# Sequence variants of a nanobody against a bacterial glutaredoxin domain-containing protein

The nanobody covers a surface formed by the C-terminal helix of a bacterial glutaredoxin domain-containing protein, the strand before it, the short tail after it and a nearby loop. All structures and outcomes here come from computed models evaluated at the interface, not from measurement.

Target sequence: MDYLVFTLPGCAKCDKIKDLLKARGFQAVEYDVSTKEGRNKIREYIKMLRRDSSGSVIIPTLIIEDNGQATAVLNSAEELDLWLKSRV

Starting nanobody sequence: QVQLVESGGGLVQAGGSLRLSCAASGFTFSNGIFGWYRQAPGKQRELVAAIGASGRTGYADFVEGRFTISRGNAKNTVYLQMNSLSVEDTAVYYCATLLVYPPPGTGFYWGQGTQVTVSS

This is the structural model for those sequences.
């Protein structure tokens, strides 16, 4: 399982989801979408991203991949907690 | 379109049992990941139990073997059997579903809640 977390600076919700990943011993690759590199990386997932009512991509976005195939797109620590407790 | 409707809450004496139900519609039930959450007055909402699409279950530590989550795929319903209830279990209980990739749609959806009150 690969964990990719897309964040912005100063994002409290981003900190919460990263803290949960860390507490559970998962190593996530963080991509800061305020940077060109982060924006390029998140674009690879453009068709899977959830958007708010203004059309903006919801941050944080956590993408969980199994062998290069996305299996979950999560936007909060609460969603991640449910996903982790219900794993196959 | 996604709907979750909880039922089965009520007043019960300490040591008693309740069975909560969550009727689901508006999505392919067998694909759903479900959880029961609770929120007591003045407290943050917390995950109680989870069940995956494969039927694997997980529980919060405070459950201590007293509750059982299950799913009836033929009835599009998720259950929470709660035994050995104590006053600390008093809360509004919410059913939630996490729809994960692939479609039809991803998202995190909530029911309206059902009140559970445990009297001493």
């Amino acid at each position: 399982m690969d964990y990719l977390v897309f964040t912005l600076p100063g994002c409290a919700k981003c900190d919460k989801i990263k803290d949960l990943l860390k507490a559970r011993g998962f190593q996530a690759v963080e991509y800061d979408v305020s940077t060109k590199e982060g924006r390029n990386k998140i674009r690879e997932y453009i068709k899977m991203l959830r958007r708010d009512s203004s059309g903006s991509v919801i941050i944080p976005t956590l993408i969980i991949e199994d062998n290069g195939q996305a299996t979950a797109v999560l936007n909060s620590a609460e969603e991640l907690d449910l996903w982790l407790k219900s794993r196959v | 379109q996604v709907q979750l409707v909880e039922s089965g809450g009520g007043l019960v004496q300490a040591g008693g049992s309740l069975r909560l139900s969550c009727a689901a519609s508006g999505f392919t039930f067998s694909n759903g990941i479900f959880g029961w959450y609770r929120q007591a007055p003045g407290k943050q909402r917390e995950l109680v139990a989870a069940i995956g699409a494969s039927g694997r279950t997980g529980y919060a530590d405070f459950v201590e073997g007293r509750f059982t989550i299950s799913r009836g795929n033929a009835k599009n319903t998720v259950y929470l059997q709660m035994n050995s209830l104590s006053v600390e279990d008093t809360a509004v209980y919410y059913c939630a579903t996490l729809l994960v990739y692939p479609p039809p749609g991803t998202g995190f959806y909530w029911g309206q809640g059902t009140q559970v009150t445990v009297s001493s």

Residues are numbered sequentially along each chain, not by an antibody scheme. Each variant is compared with the parent sequence, the best design up to that point.

1. Binder Leu98 to Val shortens a CDR3 side chain that rests against target Leu74, Glu79 and Trp83. The edit is predicted to weaken binding greatly and is not kept. The variant has no reliable pose, but valine probably falls short of the hydrophobic patch between strand and helix.

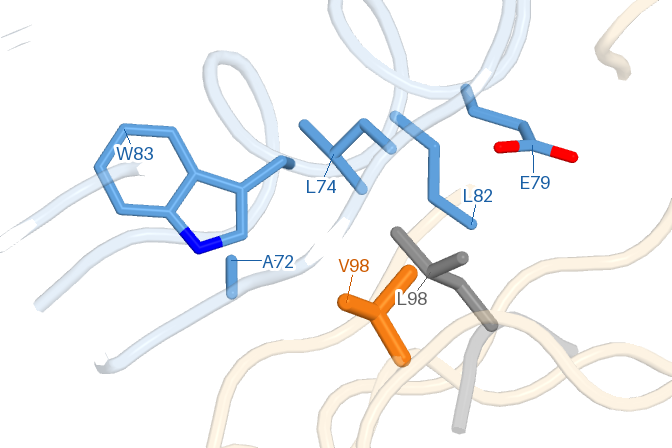
Binder Leu98 to Val, with the old side chain in gray, the new one in orange and target residues, including Leu74, Glu79 and Trp83, in blue. Here and below, any dashes link polar atoms that lie close in one sampled model; the description keeps to bonds found in a majority of the models.

2. Binder Phe108 to Trp enlarges a CDR3 ring lying against target Glu78 and Glu79. The variant comes out far behind in the prediction. It cannot be placed on the target with confidence, and the double ring may be too large for the space beside the helix.

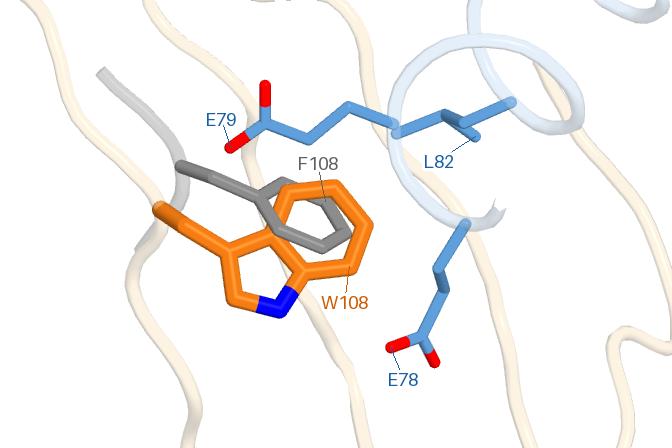
Binder Phe108 to Trp, with target Glu78, Glu79 and Leu82.

3. Binder Gly52 to Tyr adds a large side chain where CDR2 just grazes target Ser86. Predicted binding is much weaker, and no dependable pose emerges. Glycine likely allows a close approach to the end of the helix that tyrosine obstructs.

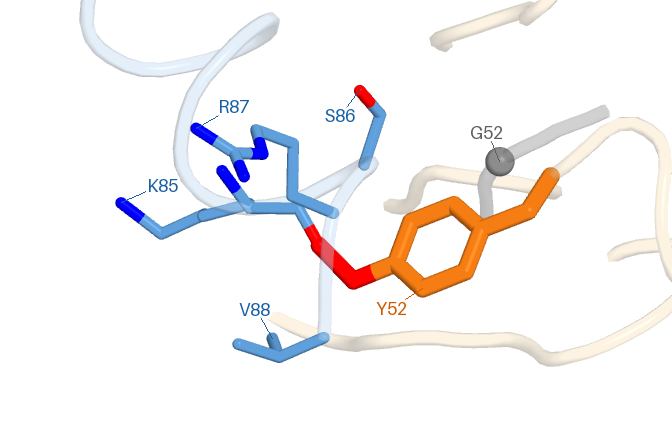
Binder Gly52 to Tyr, with target Lys85 through Val88.

4. Binder Phe108 to Tyr adds a hydroxyl to the ring that meets target Glu78 and Glu79. The prediction puts this variant far behind, with its placement uncertain. Even a small polar extension may be hard to accommodate here.

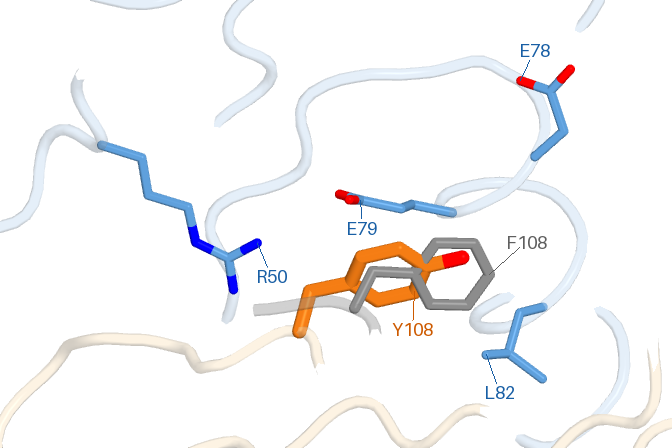
Binder Phe108 to Tyr, with target Arg50, Glu78, Glu79 and Leu82.

5. Binder Ser54 to Thr and Gly107 to Asp change a CDR2 residue with no lasting target contact and a CDR3 residue that brushes target Arg50. Predicted binding is about the same, so the parent sequence stays. Neither new side chain engages the target further. Binder Pro104 gains packing against target Met48, Ala70 and Thr71, while binder Tyr101 leaves target Met48 and binder Arg45 loses its salt bridge to target Glu78. These changes may offset each other.

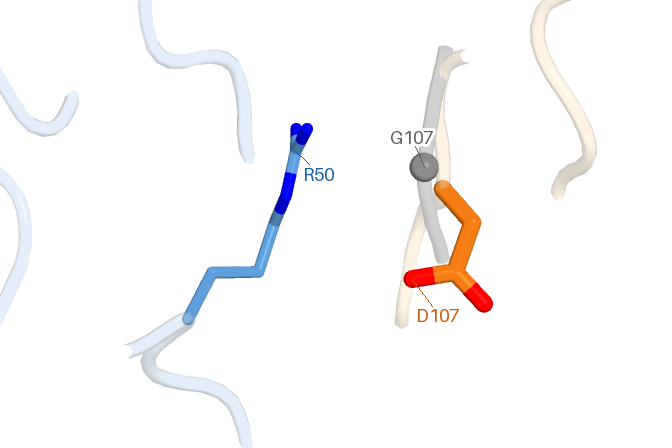
Binder Gly107 to Asp, with target Arg50.

6. Binder Ala53 to Arg places a long, positive side chain at a CDR2 position with no consistent target contact. The edit is predicted to strengthen binding and enters the parent sequence. Arg53 has no steady partner either, so the contacts do not explain the gain. An effect on loop shape or overall charge is possible.

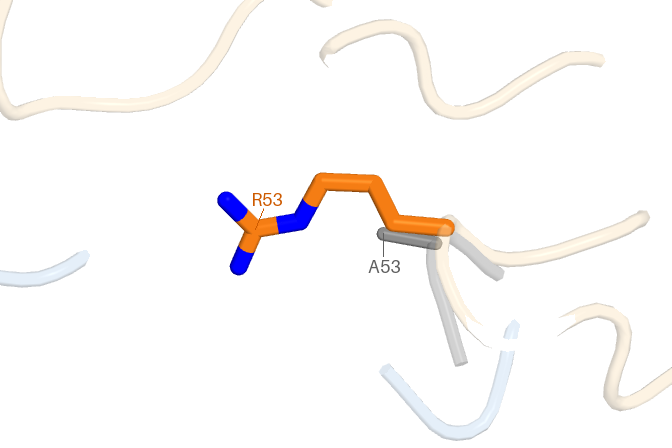
Binder Ala53 to Arg, with no target residue near enough to be drawn.

7. Binder Phe108 to Asn replaces the ring, which now leans on target Glu79, with a small amide. The variant falls far behind in the prediction. Asn108 still meets Glu79 and hydrogen-bonds to target Arg50, but target Glu78 loses its salt bridge with binder Arg45 and its packing with binder Trp110. Taken with tryptophan and tyrosine, this suggests that the site needs both the size and the nonpolar character of phenylalanine.

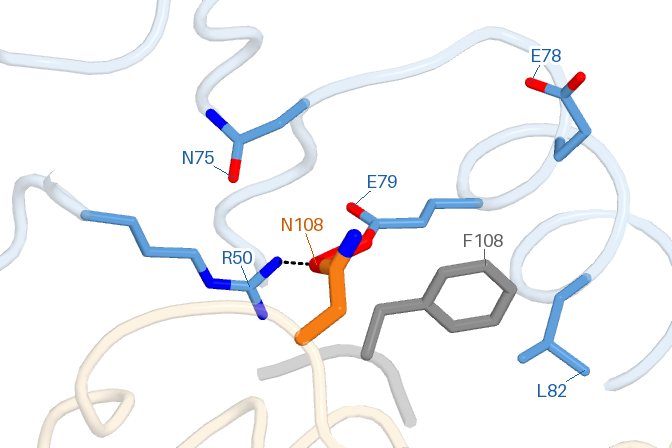
Binder Phe108 to Asn, with target Arg50, Glu78 and Glu79.

8. Binder Ile33 to Tyr puts an aromatic ring in CDR1, where isoleucine sits against target Leu82, Trp83 and Val88. Modelled binding weakens, and the edit is dropped. Tyr33 lies against target Ser86 instead. Binder Arg56 gains contact with target Val88, but binder Leu47 and Ala50 lose their packing against target Leu82 and Ser86, respectively. The ring seems to fit the hydrophobic helix face poorly and to disturb its neighbors.

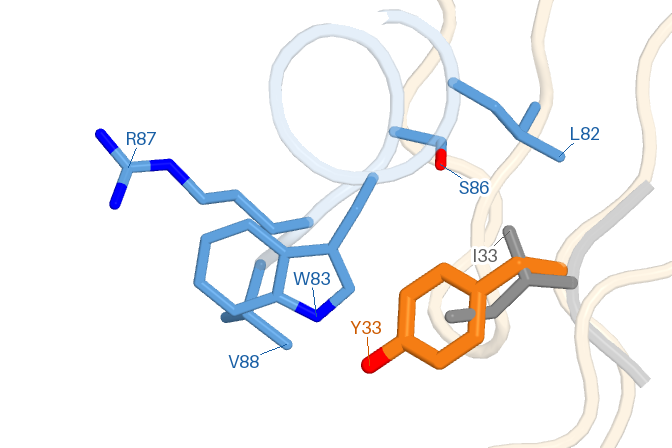
Binder Ile33 to Tyr, with target Leu82, Trp83, Ser86 and Val88.

9. Binder Ile33 to Gln and Tyr101 to Phe alter the contact with target Leu82, Trp83 and Val88, along with a CDR3 ring resting on target Met48 and Ala70. Together they are predicted to weaken binding sharply. The nanobody shifts, Gln33 trades hydrophobic packing for a hydrogen bond to target Ser86, and Phe101 holds no stable contact. Binder Arg56 reaches target Val88, while binder Arg45 and Trp110 let go of target Glu78. Lost packing is a plausible cause, though neither edit can be singled out.

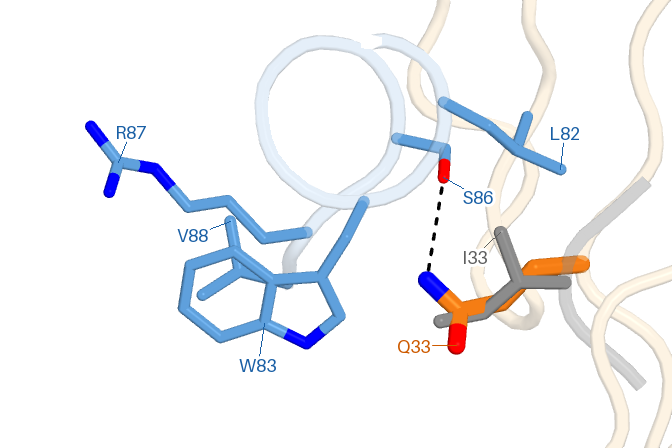
Binder Ile33 to Gln, with target Leu82, Trp83, Ser86 and Val88.

10. Binder Ile33 to Glu brings a negative charge to the position touching target Leu82, Trp83 and Val88. The variant trails far behind in the prediction and yields no trustworthy pose. Burying a carboxylate against these nonpolar side chains is probably costly.

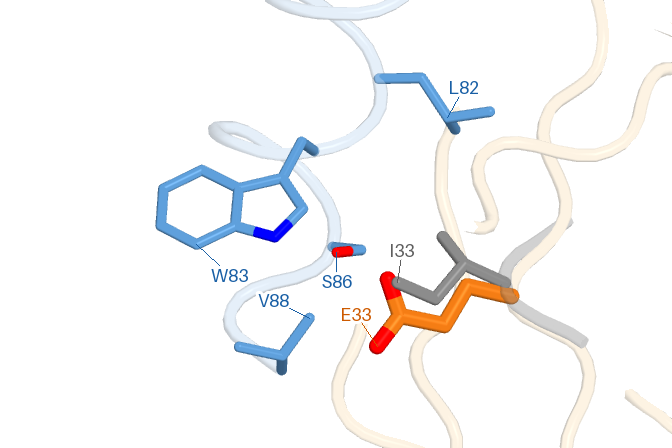
Binder Ile33 to Glu, overlaid on the parent pose, with target Leu82, Trp83, Ser86 and Val88.

11. Binder Gly52 to Tyr recurs, now beside Arg53, with the glycine still only skimming target Ser86. Computed binding is again much weaker. The pose is once more uncertain, consistent with a lack of room whichever of the two neighbors is present.

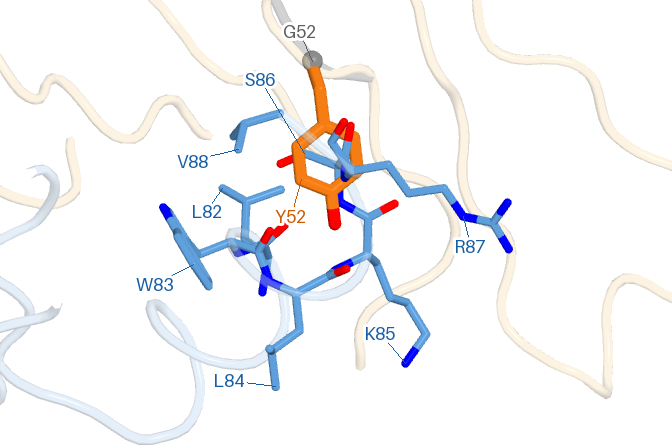
Binder Gly52 to Tyr, overlaid on the parent pose, with target Leu82 through Val88.

12. Binder Leu98 to Trp enlarges the side chain nestled against target Leu74 and Trp83. The prediction shows a large loss of binding, with no well-defined placement. Since the smaller valine also fares badly, this site appears to select for the length and shape of leucine, beyond hydrophobicity alone.

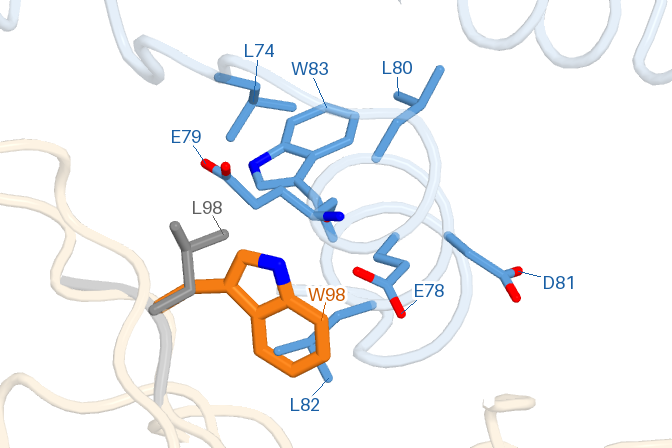
Binder Leu98 to Trp, overlaid on the parent pose, with target Leu74 and Glu78 through Trp83.

13. Binder Thr106 to Asp introduces an acid where CDR3 lightly touches target Met48 and Arg50. The variant comes out far behind in the prediction. Asp106 only grazes Arg50 and forms no salt bridge. So small a change in contacts does not explain the size of the loss, although a partly buried, unpaired charge could contribute.

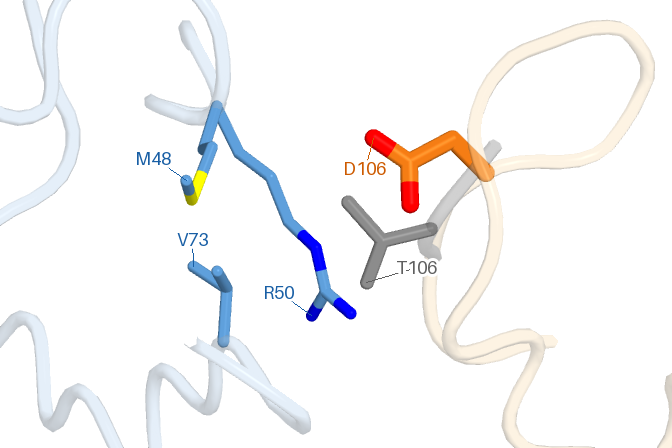
Binder Thr106 to Asp, with target Met48, Arg50 and Val73.

14. Binder Pro103 to Asn and Pro104 to Gly replace two CDR3 prolines that have no persistent target contact. The pair comes out ahead in the prediction, and both edits join the parent sequence. Asn103 brushes target Lys47 and Met48, and Gly104 brushes target Met48 and Val73. Binder Thr106 now hydrogen-bonds to target Arg50 and packs against Val73, and binder Tyr37 meets target Glu78. A less constrained backbone may let the loop settle onto the target, but the credit cannot be divided between the edits.

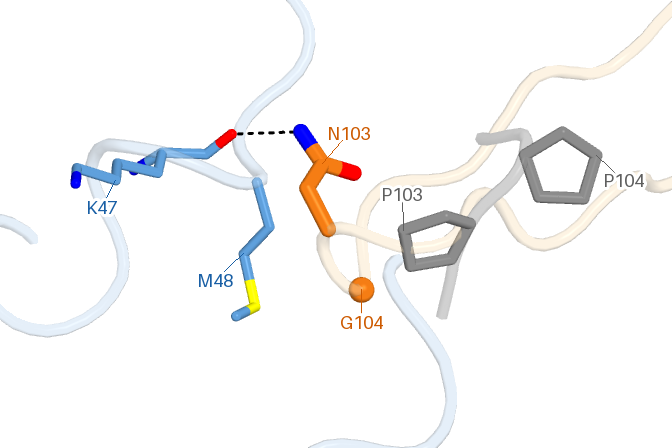
Binder Pro103 to Asn and Pro104 to Gly, with the two binders overlaid beside target Lys47 and Met48.

15. Binder Ile33 to Gln and Gly105 to Ala change a residue packed against target Leu82 and Trp83 and another in faint contact with target Met48. The combination is predicted to weaken binding and is set aside. Ala105 sits more firmly on Met48, but Gln33 again exchanges its packing for a hydrogen bond to target Ser86. Binder Leu47 also parts from target Leu82, and binder Ala50 from Ser86. The other variants at position 33 make glutamine the likelier cause, although it is not isolated here.

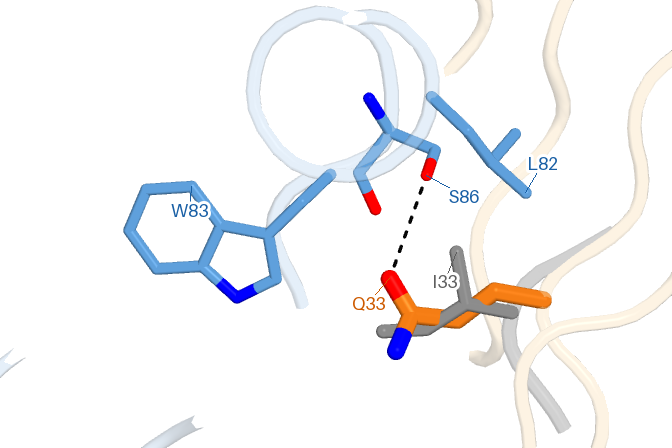
Binder Ile33 to Gln, with target Leu82, Trp83 and Ser86.

16. Binder Arg56 to Gly and Asn103 to Gly remove side chains that make only glancing contact, the first with target Ser86, Arg87 and Val88 and the second with target Lys47 and Met48. The variant is roughly level in the prediction and is not carried forward. The glycines remain near Ser86 and Met48, respectively, and binder Gly52 gains a hydrogen bond between its backbone and that of target Ser86. Either the removed side chains contribute little or the new bond compensates.

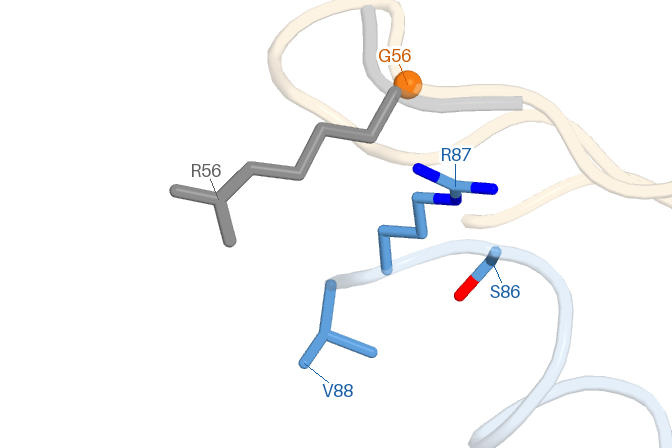
Binder Arg56 to Gly, with target Ser86, Arg87 and Val88.

17. Binder Val100 to Phe enlarges a CDR3 residue that scarcely reaches target Thr71. Predicted binding strengthens, and the variant becomes the parent sequence. Phe100 packs against target Val88. Binder Ile33 gains contact with target Ser86 and loses it with Trp83, while binder Thr106 no longer packs against target Val73. The ring probably spans a gap to the hydrophobic terminal side chain that valine cannot cross.

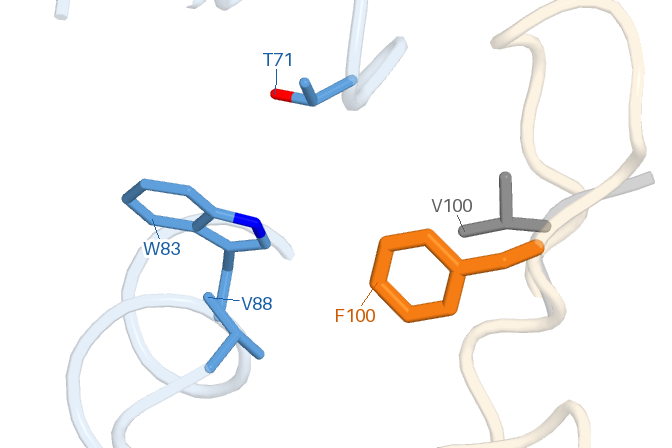
Binder Val100 to Phe, with target Thr71, Trp83 and Val88.

18. Binder Phe100 to Leu and Pro102 to Arg replace the ring resting on target Val88 and a proline without a regular target partner. The variant comes out behind in the prediction, and neither edit is kept. Neither new residue holds a contact, and binder Ile33 loses its packing against target Ser86. The shorter reach of leucine is a likely cause, but a change in loop shape from Arg102 cannot be excluded.

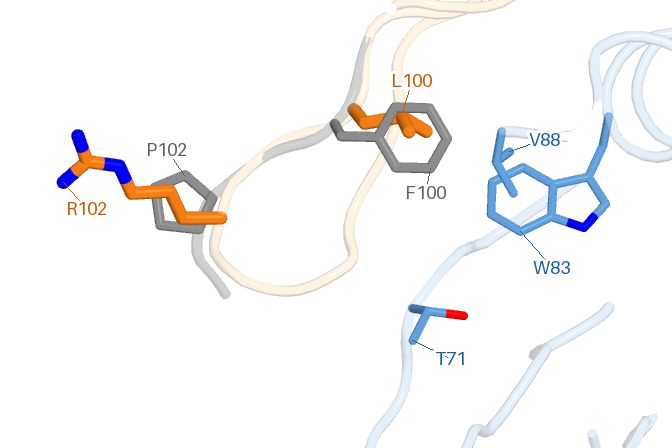
Binder Phe100 to Leu and Pro102 to Arg, with target Thr71, Trp83 and Val88.

The best design overall is variant 17, which carries Ala53 to Arg, Val100 to Phe, Pro103 to Asn and Pro104 to Gly. It comes out far ahead of the starting nanobody in the prediction, and its interface is modelled with confidence.

Final nanobody sequence: QVQLVESGGGLVQAGGSLRLSCAASGFTFSNGIFGWYRQAPGKQRELVAAIGRSGRTGYADFVEGRFTISRGNAKNTVYLQMNSLSVEDTAVYYCATLLFYPNGGTGFYWGQGTQVTVSS

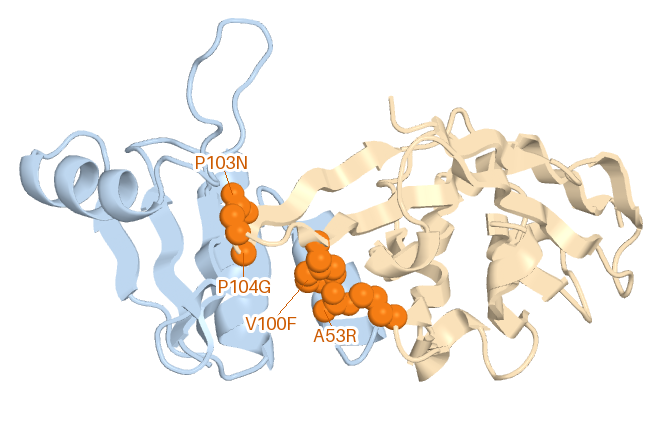
The final complex, with the target in pale blue, the binder in pale orange and the side chains that differ from the start as orange spheres.

Against this target, the predictions favor closely fitted nonpolar side chains along the C-terminal helix and its flanks. Binder Ile33 supplies a branched aliphatic group against target Leu82, Ser86 and Val88, and binder Leu98 fits against target Leu74 and Trp83. Phenylalanine is favored both at binder position 100, reaching target Val88, and at 108, lying against target Glu79. The framework, which no variant alters, completes the cover of the helix: binder Tyr37, Arg45 and Trp110 surround target Glu78, with Arg45 forming a salt bridge, while binder Leu47 and Ala50 together span target Asp81, Leu82, Lys85 and Ser86.

Toward the target loop and strand, the predictions favor a CDR3 without the proline pair at 103 and 104 and with a small, neutral hydrogen-bonding residue at 106. In the final model, binder Thr106 hydrogen-bonds to target Arg50 and the backbone of target Val73, and binder Asn103 to the backbone of target Lys47. In CDR2, glycine is favored at 52 and arginine at 53, the latter for reasons the contacts do not reveal.

The predictions disfavor bulk at binder position 52, polar or charged replacements at 33, a smaller or larger side chain at 98, an acid at 106, and larger or more polar substitutes at 108. Variants that gain a hydrogen bond at 33 or 108 while losing packing along the helix consistently come out behind in the prediction.